Minibinder mutations at a strand edge of a DUF4192 family protein

The binder covered three neighbouring parts of the target, a DUF4192 family protein from Microbacteriaceae: the exposed edge of a hydrophobic β-strand, the helix beside it, and the proline-rich N-terminal tail. All structures and outcomes here came from computing and comparing predicted complexes, and none was measured.

Target sequence: MKPPHYDPDQMLPLSTPERIEGRVLSLVGRATRREIWFLFVNHRDAQLPIILPLQDHPSFPAPGDPERFTRMLSHVGEATDAAGVIVVIERYADHMLAPSDLAWASTLHAAAAASSLILRGVLLSHARGVRWVAPDDYLFPVGGATA

Starting minibinder, 64 residues: MEIIEIHKNYNVTDEEFKEVLKELLKEMEELEKKSKKKIKFVIIAPVKFEGFGFTVYVFPKKKK

Backbone model:
Amino acid sequence: MKPPHYDPDQMLPLSTPERIEGRVLSLVGRATRREIWFLFVNHRDAQLPIILPLQDHPSFPAPGDPERFTRMLSHVGEATDAAGVIVVIERYADHMLAPSDLAWASTLHAAAAASSLILRGVLLSHARGVRWVAPDDYLFPVGGATA
Amino acid sequence: MEIIEIHKNYNVTDEEFKEVLKELLKEMEELEKKSKKKIKFVIIAPVKFEGFGFTVYVFPKKKK
Repeated sequence: MKPPHYDPDQMLPLSTPERIEGRVLSLVGRATRREIWFLFVNHRDAQLPIILPLQDHPSFPAPGDPERFTRMLSHVGEATDAAGVIVVIERYADHMLAPSDLAWASTLHAAAAASSLILRGVLLSHARGVRWVAPDDYLFPVGGATA
Repeated sequence: MEIIEIHKNYNVTDEEFKEVLKELLKEMEELEKKSKKKIKFVIIAPVKFEGFGFTVYVFPKKKK
């Protein structure tokens, strides 16, 4: 694995959506692989020096995955001063959200809610850049026009 | 100083993860201190469905 694109001298607190988006673009960038990334911040929104790439995950989460990832997130919260987590779904495709992206976002949102960490948000790294994935997209897949 | 890759533990179980992470963080923070804050580190912990790996990248801190 090659080193991450990480500049330790220019790490401002991730206190705004714009700073979070910029950090994700710098660290993960445009998608070149299929991974889900977990980034962690402390109570002052400073990024912690631990990054968890989830590799070789199935297209859809399994029924036990919310509990599994709750345990993982809680372990980080107990081992560090992590207070928040940022989830990045990296998938080499266009910016459109696939059902698999929504399923993973929903599952990881539930896992974070059951943990001691606050989910700061979900982003998609796609072929052309990085975008936010709003809760309405994955909690209510048809947006505001529900049937 | 170049970016240095240090491989630590492979195939760490879910039960071991928290304690291994604590020990690794302690070790890396001690190295950072001994360097008088001239280095930084980041821990990459790939998550697999069979367990965890740990890789550390050590970066020289840029000084004016």

At the start, the binder's second strand paired with the target's edge, with binder I43, A45 and V47 making backbone hydrogen bonds along target P49 to Q55. The binder's helix laid F17, K18, L21 and K22 against the target helix around H75 to A79, and both ends of the binder met the target's tail. Each candidate was made from, and compared with, the best design so far, called the incumbent. All mutations were in the binder, and residues below belong to the binder unless marked as the target's.

1. For the E5Q, I43R, V47Y and E50K variant, predicted affinity declined. The binder adopted a different pose, in which Q5 lay against target W37, I51 and P53, while positions 43 and 47 lost their strand pairing and packing. Position 50 still had no lasting contact. A charge at 43 or a bulky ring at 47 may have suited the hydrophobic edge poorly. The starting design remained the incumbent.

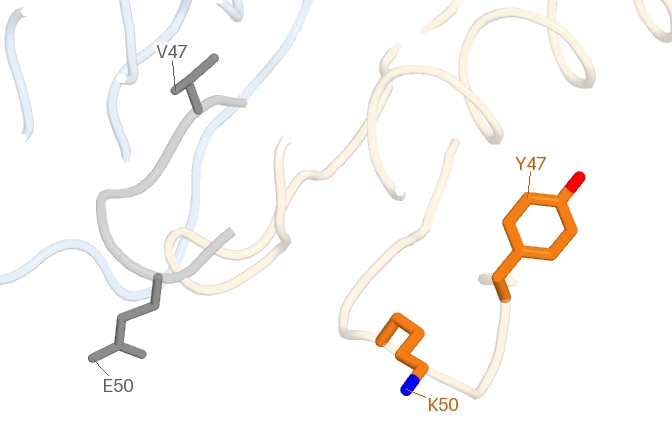
V47Y and E50K, with the old binder laid onto the new pose, old side chains gray and new ones orange; target residues, blue in other close-ups, are too distant to be drawn. Here and below, any dashes link polar atoms that lie close in one sampled model; only those that persist from model to model count as bonds in the text.

2. Modeling suggested that, upon I3M, F17M, L25P and K62R, the binder lost much of its affinity. It could no longer be placed reliably on the target. Previously, F17 and L25 had rested on target H75, V76 and T80, while I3 and K62 met the tail. Proline lacks the backbone NH that a helix needs, making L25P a plausible but unproven cause.

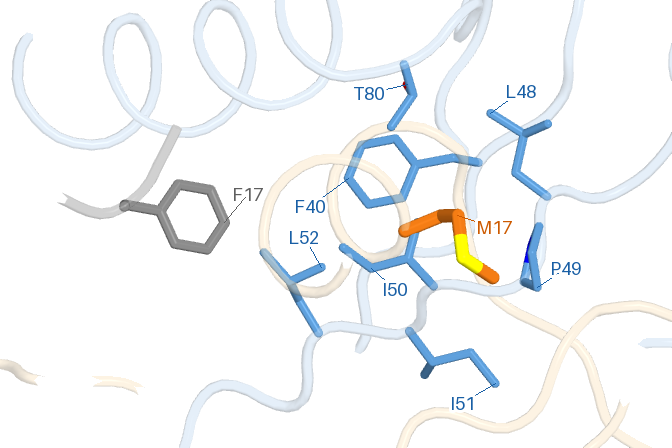
F17M, laid onto the earlier design's pose, with target F40, L48 to L52 and T80.

3. With E5D, F17W, L25A and I44M, predicted binding held, and the incumbent stayed. In a shifted pose, W17 packed against target L52, M72 and H75 and hydrogen-bonded to the backbone of that methionine. However, A25 no longer reached target T80, and M44 only grazed target M1, giving up target P4, I51 and P53. D5 stayed out of the interface. Gains and losses may have cancelled.

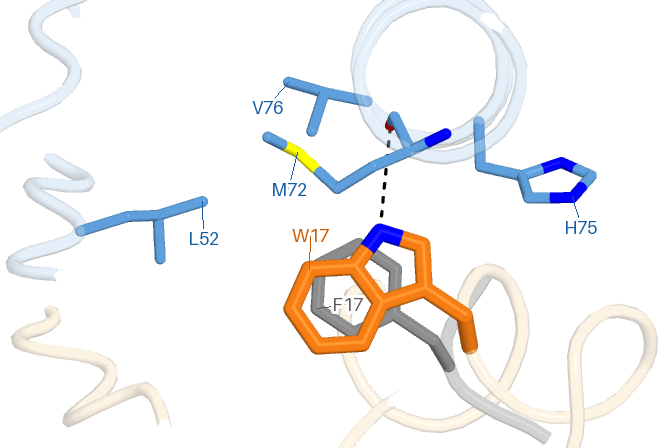
F17W with target L52, M72, H75 and V76.

4. For the L21R, K22D, K48W and F59L variant, computed affinity fell steeply, and no dependable complex emerged. L21 had sat among target I50, V76 and A79, a nonpolar patch where arginine would probably be costly to bury. K22D also put an acid near target E78, and F59L removed a ring from target Y6 and P8, so the loss could not be assigned to one mutation.

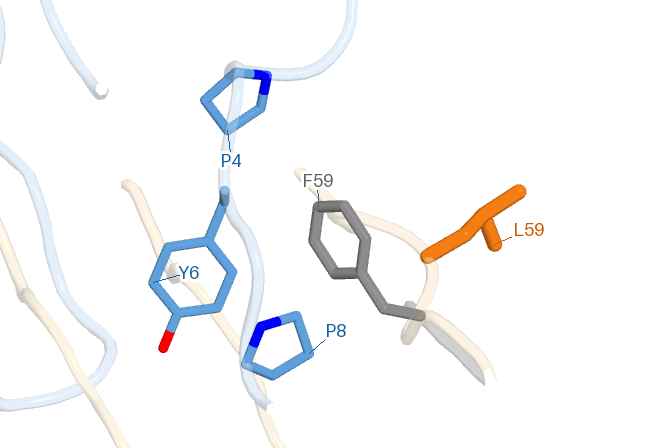
F59L, laid onto the earlier design's pose, with target P4, Y6 and P8.

5. Modeling suggested that, upon K22M, the binder gained affinity. Methionine lay against target A79 just as lysine had, and G51 gained a backbone hydrogen bond to target R68. An uncharged side chain was probably a better neighbour for the alanine's methyl group. This candidate became the incumbent.

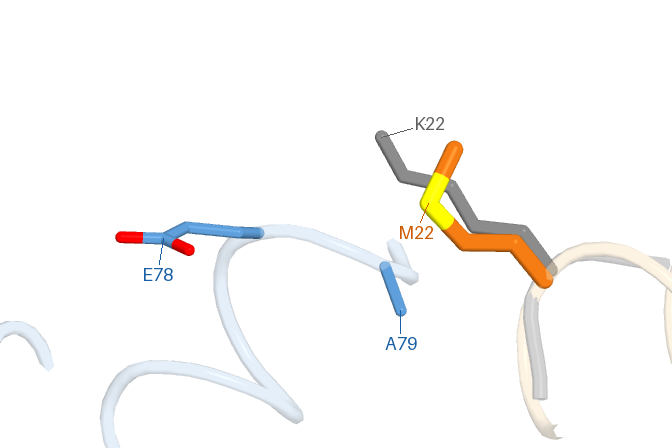
K22M with target E78 and A79.

6. The consequence of F41Y and F49P was better predicted binding, and both were carried forward. Y41 kept an aromatic ring on target P49. Binder position 49 exchanged a backbone hydrogen bond to target R68 for packing against target D56, and G51 also lost its bond to that arginine. Meanwhile D14 reached target R68, F17 reached target M72, and K40 formed a salt bridge with target D9. Proline may have stiffened the loop after the paired strand, though neither mutation was tried alone.

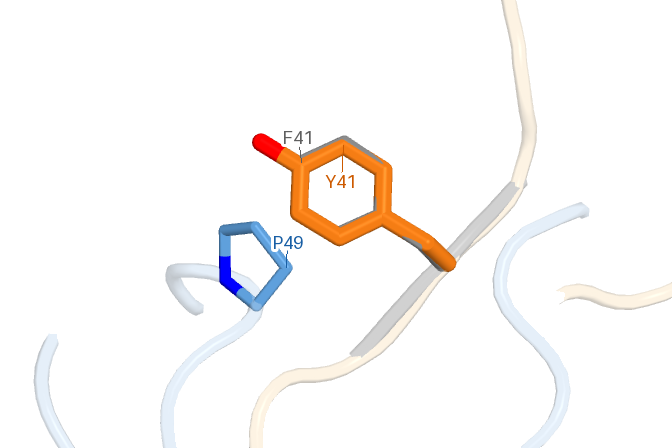
F41Y with target P49.

7. For the F17L, Y41H, K48F and F52Y variant, modelled affinity declined. The smaller L17 no longer reached target V76, and F48 could not keep lysine's salt bridge to target D56 or its packing on target Q55. H41 and Y52 kept their partners, but D14 let go of target R68 and V47 lost its backbone bond to target Q55. Weaker contact with both helix and strand probably contributed.

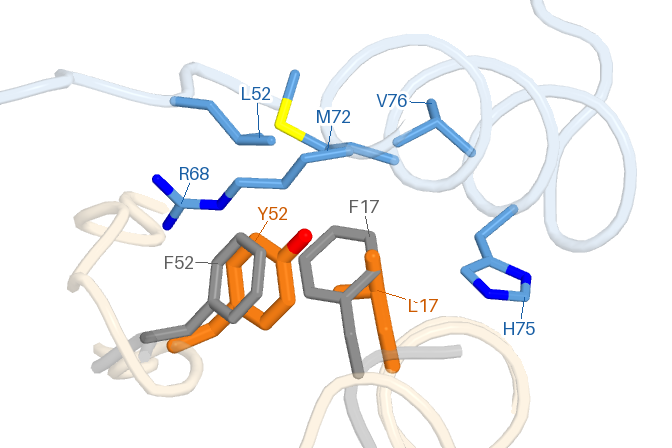
F17L and F52Y with target L52, R68, M72, H75 and V76.

8. Upon I3Y and P46T, the binder was predicted to gain affinity, giving a new incumbent. Y3 settled against target P3, which isoleucine had only brushed. Position 46 moved from target M1 and P53 to target Q55, and V47 picked up packing on target P53. Aromatic rings stack well on proline, and threonine suits a β-strand better than proline does, so either mutation could have helped.

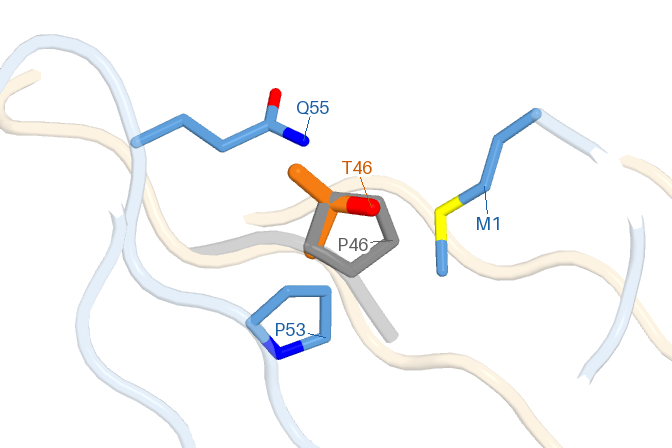
P46T with target M1, P53 and Q55.

9. With L25R and Y41E, predicted binding became far worse. R25 made more contact than leucine had, packing on target A79 and T80 and hydrogen-bonding to the alanine's backbone. E41, however, only skimmed target Y6 and P49, while V42 lost target I51 and K48 lost target Q55. Replacing the ring on target P49 with a charge seemed the likelier cause, although the arginine may have carried its own cost.

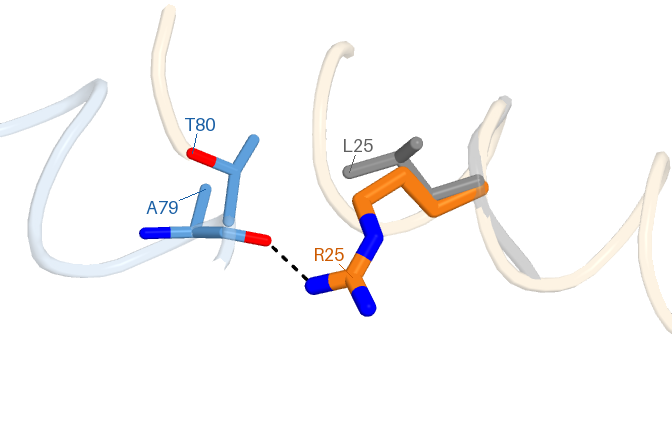
L25R with target A79 and T80.

10. For the V42K and I43V variant, computed affinity dropped. V43 preserved the strand pairing and the contact with target I50. K42 hydrogen-bonded to the backbone of target H5 but abandoned valine's packing among target Y6, P49 and I51. The polar bond apparently did not repay that lost hydrophobic contact.

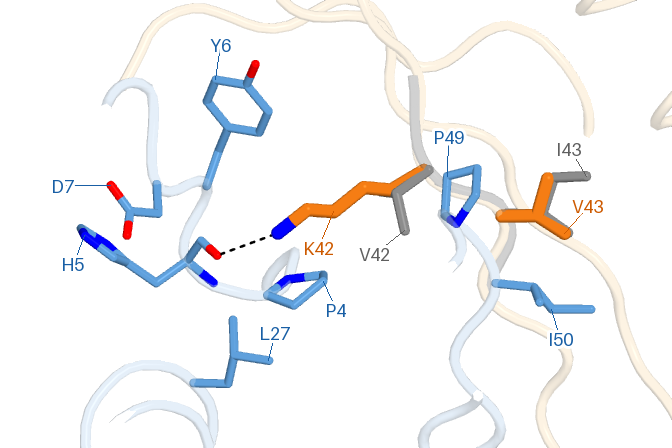
V42K and I43V with target P4 to D7, L27, P49 and I50.

11. Modeling suggested that, upon K40S and K61E, the binder retained its affinity. Both lysines had been only marginally in contact with target D9. S40 formed a hydrogen bond to the backbone of target Y6, E61 had no stable partner, and Y57 lost its bond to the backbone of target M1. The exchange appeared even, and the incumbent was unchanged.

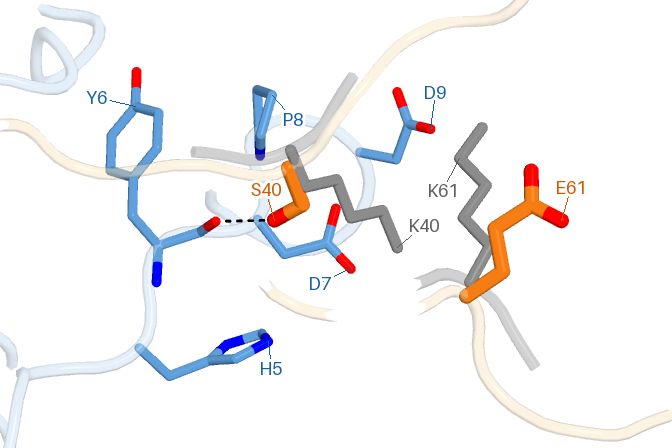
K40S and K61E with target H5 to D9.

12. When H7R and N9I accompanied K40S and K61E, predicted binding improved, and all four were kept. S40 again bonded to the backbone of target Y6, while R7, I9 and E61 made no lasting target contact. Comparison with candidate 11 pointed to the added first-strand mutations, alone or together with the other pair. Their contacts did not explain the gain; an effect on the binder's own sheet was one possibility.

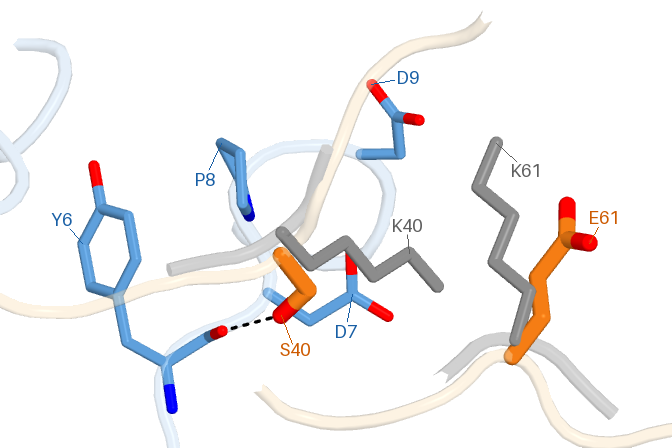
K40S and K61E with target Y6 to D9.

13. For the K48G and P49F variant, predicted affinity declined. Glycine kept the backbone hydrogen bond to target R68 but had no side chain for target Q55 or D56. F49 also left target D56 and only grazed target R68. Added packing by I44 and T46 evidently did not compensate, and introducing glycine while removing proline may have loosened the end of the strand.

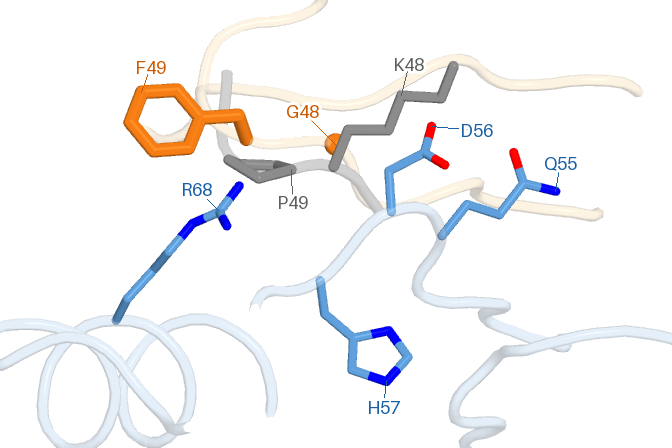
K48G and P49F with target Q55, D56, H57 and R68.

14. Upon F59Y, the modelled binder retained its affinity, and the mutation was not adopted. The ring moved from target P3 and H5 to target Y6 and P8. I44 gained target I51, while K38 lost its salt bridge to target D9 and V47 lost target F69. The tail seemed to offer comparable resting places for either ring.

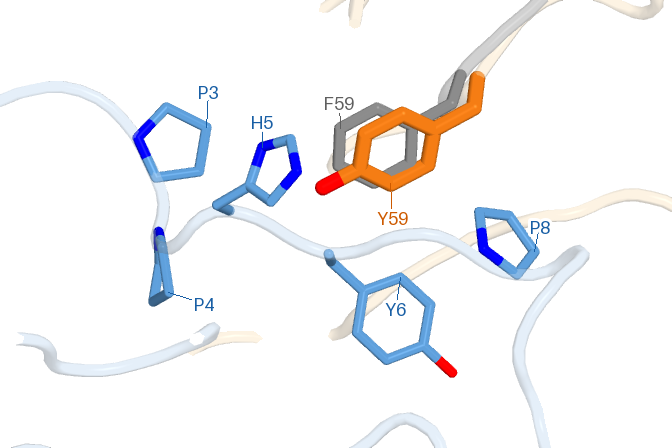
F59Y with target P3 to Y6 and P8.

15. With D14W and S40H, predicted binding held, and neither was kept. W14 replaced a salt bridge to target R68 with broad packing across target R68, F69 and M72. H40 traded the bond to target Y6 for contact with target P8. Smaller rearrangements ran both ways, including the loss of K48's backbone bond to target R68. New packing may have roughly offset the lost polar contacts.

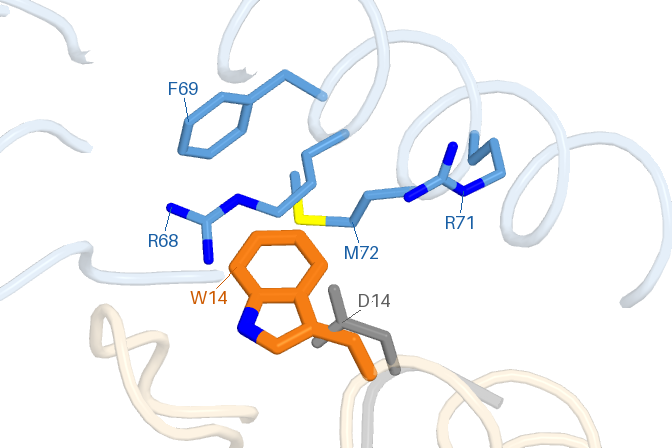
D14W with target R68, F69, R71 and M72.

16. For the S40D and K48R variant, computed affinity held steady, leaving the incumbent in place. R48 kept all of lysine's contacts, including the salt bridge to target D56, and added a hydrogen bond to target Q55. D40 lost the bond to target Y6 and scarcely reached target P8. Either basic residue appeared to suit position 48.

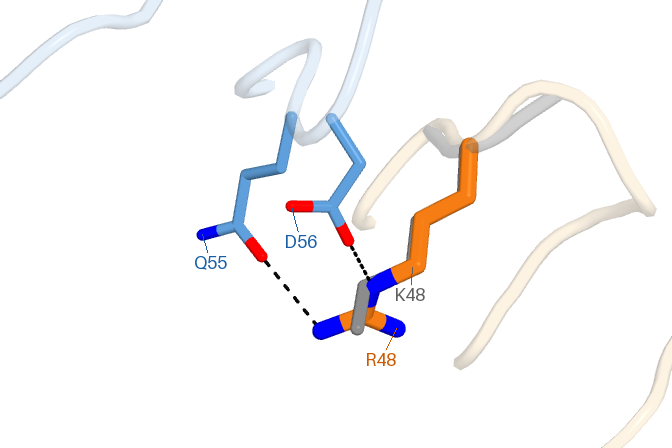
K48R with target Q55 and D56.

17. Modeling suggested that, upon A45L, the binder lost a great deal of affinity. Leucine kept the backbone pairing with target I51 and the packing on target L52, and also reached target M72. Yet D14 switched from target R68 to R71, and K18 came off target H75. The larger side chain probably crowded the space between target strand and helix, displacing the binder's helix.

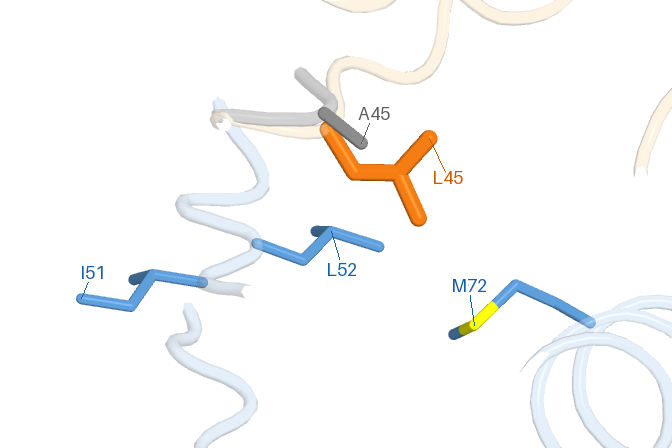
A45L with target I51, L52 and M72.

18. The consequence of F17Y, I43D, I44D and K48E was far worse predicted binding, with no trustworthy placement of the binder. I43 had paired with the target strand, I44 had covered target P4 and P53, and F17 had lain on the target helix. Aspartate favors neither strands nor nonpolar surfaces, and E48 would face the like charge of target D56, so several mutations could have shared the blame.

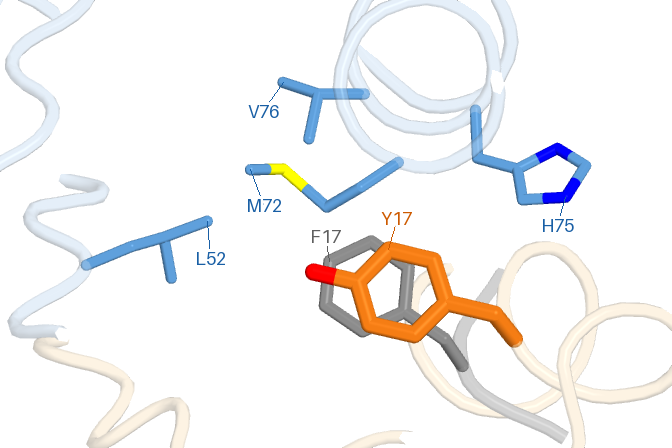
F17Y with target L52, M72, H75 and V76.

19. For the D14E and Y41I variant, modelled affinity declined. The longer E14 formed its salt bridge with target R71 instead of R68, and I41 made only glancing contact with target P49. V47 also lost its packing on target P53 and F69. Either the relocated salt bridge or the missing ring could have been responsible.

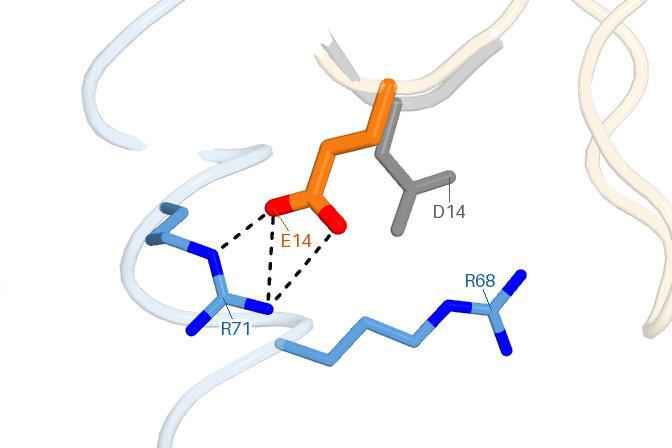
D14E with target R68 and R71.

The best design overall was candidate 12, which carried I3Y, H7R, N9I, K22M, K40S, F41Y, P46T, F49P and K61E. Its interface was modelled with confidence, and its predicted binding was far better than that of the starting design.

Final sequence: MEYIEIRKIYNVTDEEFKEVLMELLKEMEELEKKSKKKISYVIIATVKPEGFGFTVYVFPEKKK

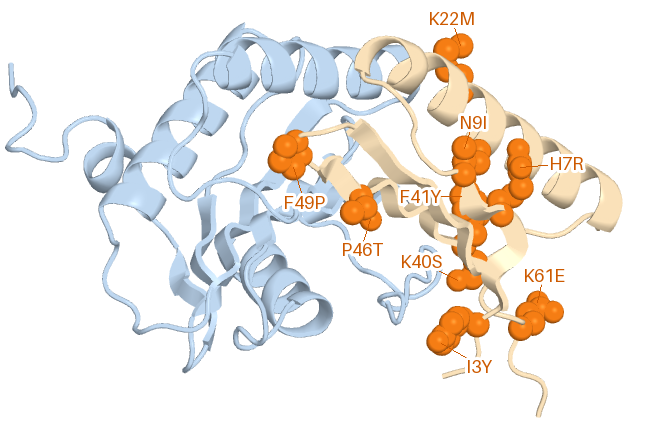
The whole final complex, with the target pale blue, the binder pale orange and side chains that differ from the start as orange spheres.

The predictions favored a binder that extended the target's sheet through backbone bonds at positions 43, 45 and 47. That strand did best with β-branched hydrophobic residues at 42, 43, 44 and 47 and a small alanine at 45. Against the target helix, the favored face had an aromatic residue at 17 and nonpolar ones at 21 and 22, with methionine at 22 the only gain traced to a single mutation. Aromatic rings at 3, 41 and 59 suited the target's prolines, a basic residue at 48 complemented target D56, and aspartate at 14 met target R68, although tryptophan there appeared tolerable. Threonine at 46, proline at 49, arginine at 7 and isoleucine at 9 each arrived in a favorable combination, while position 40 accepted varied side chains.

The predictions disfavored extra bulk at 45, even when it added contact. On less direct evidence from combined mutations, they also disfavored charges at 21 or along 41 to 44, proline within the helix, loss of the six-membered ring at 41, and loss of the positive charge at 48.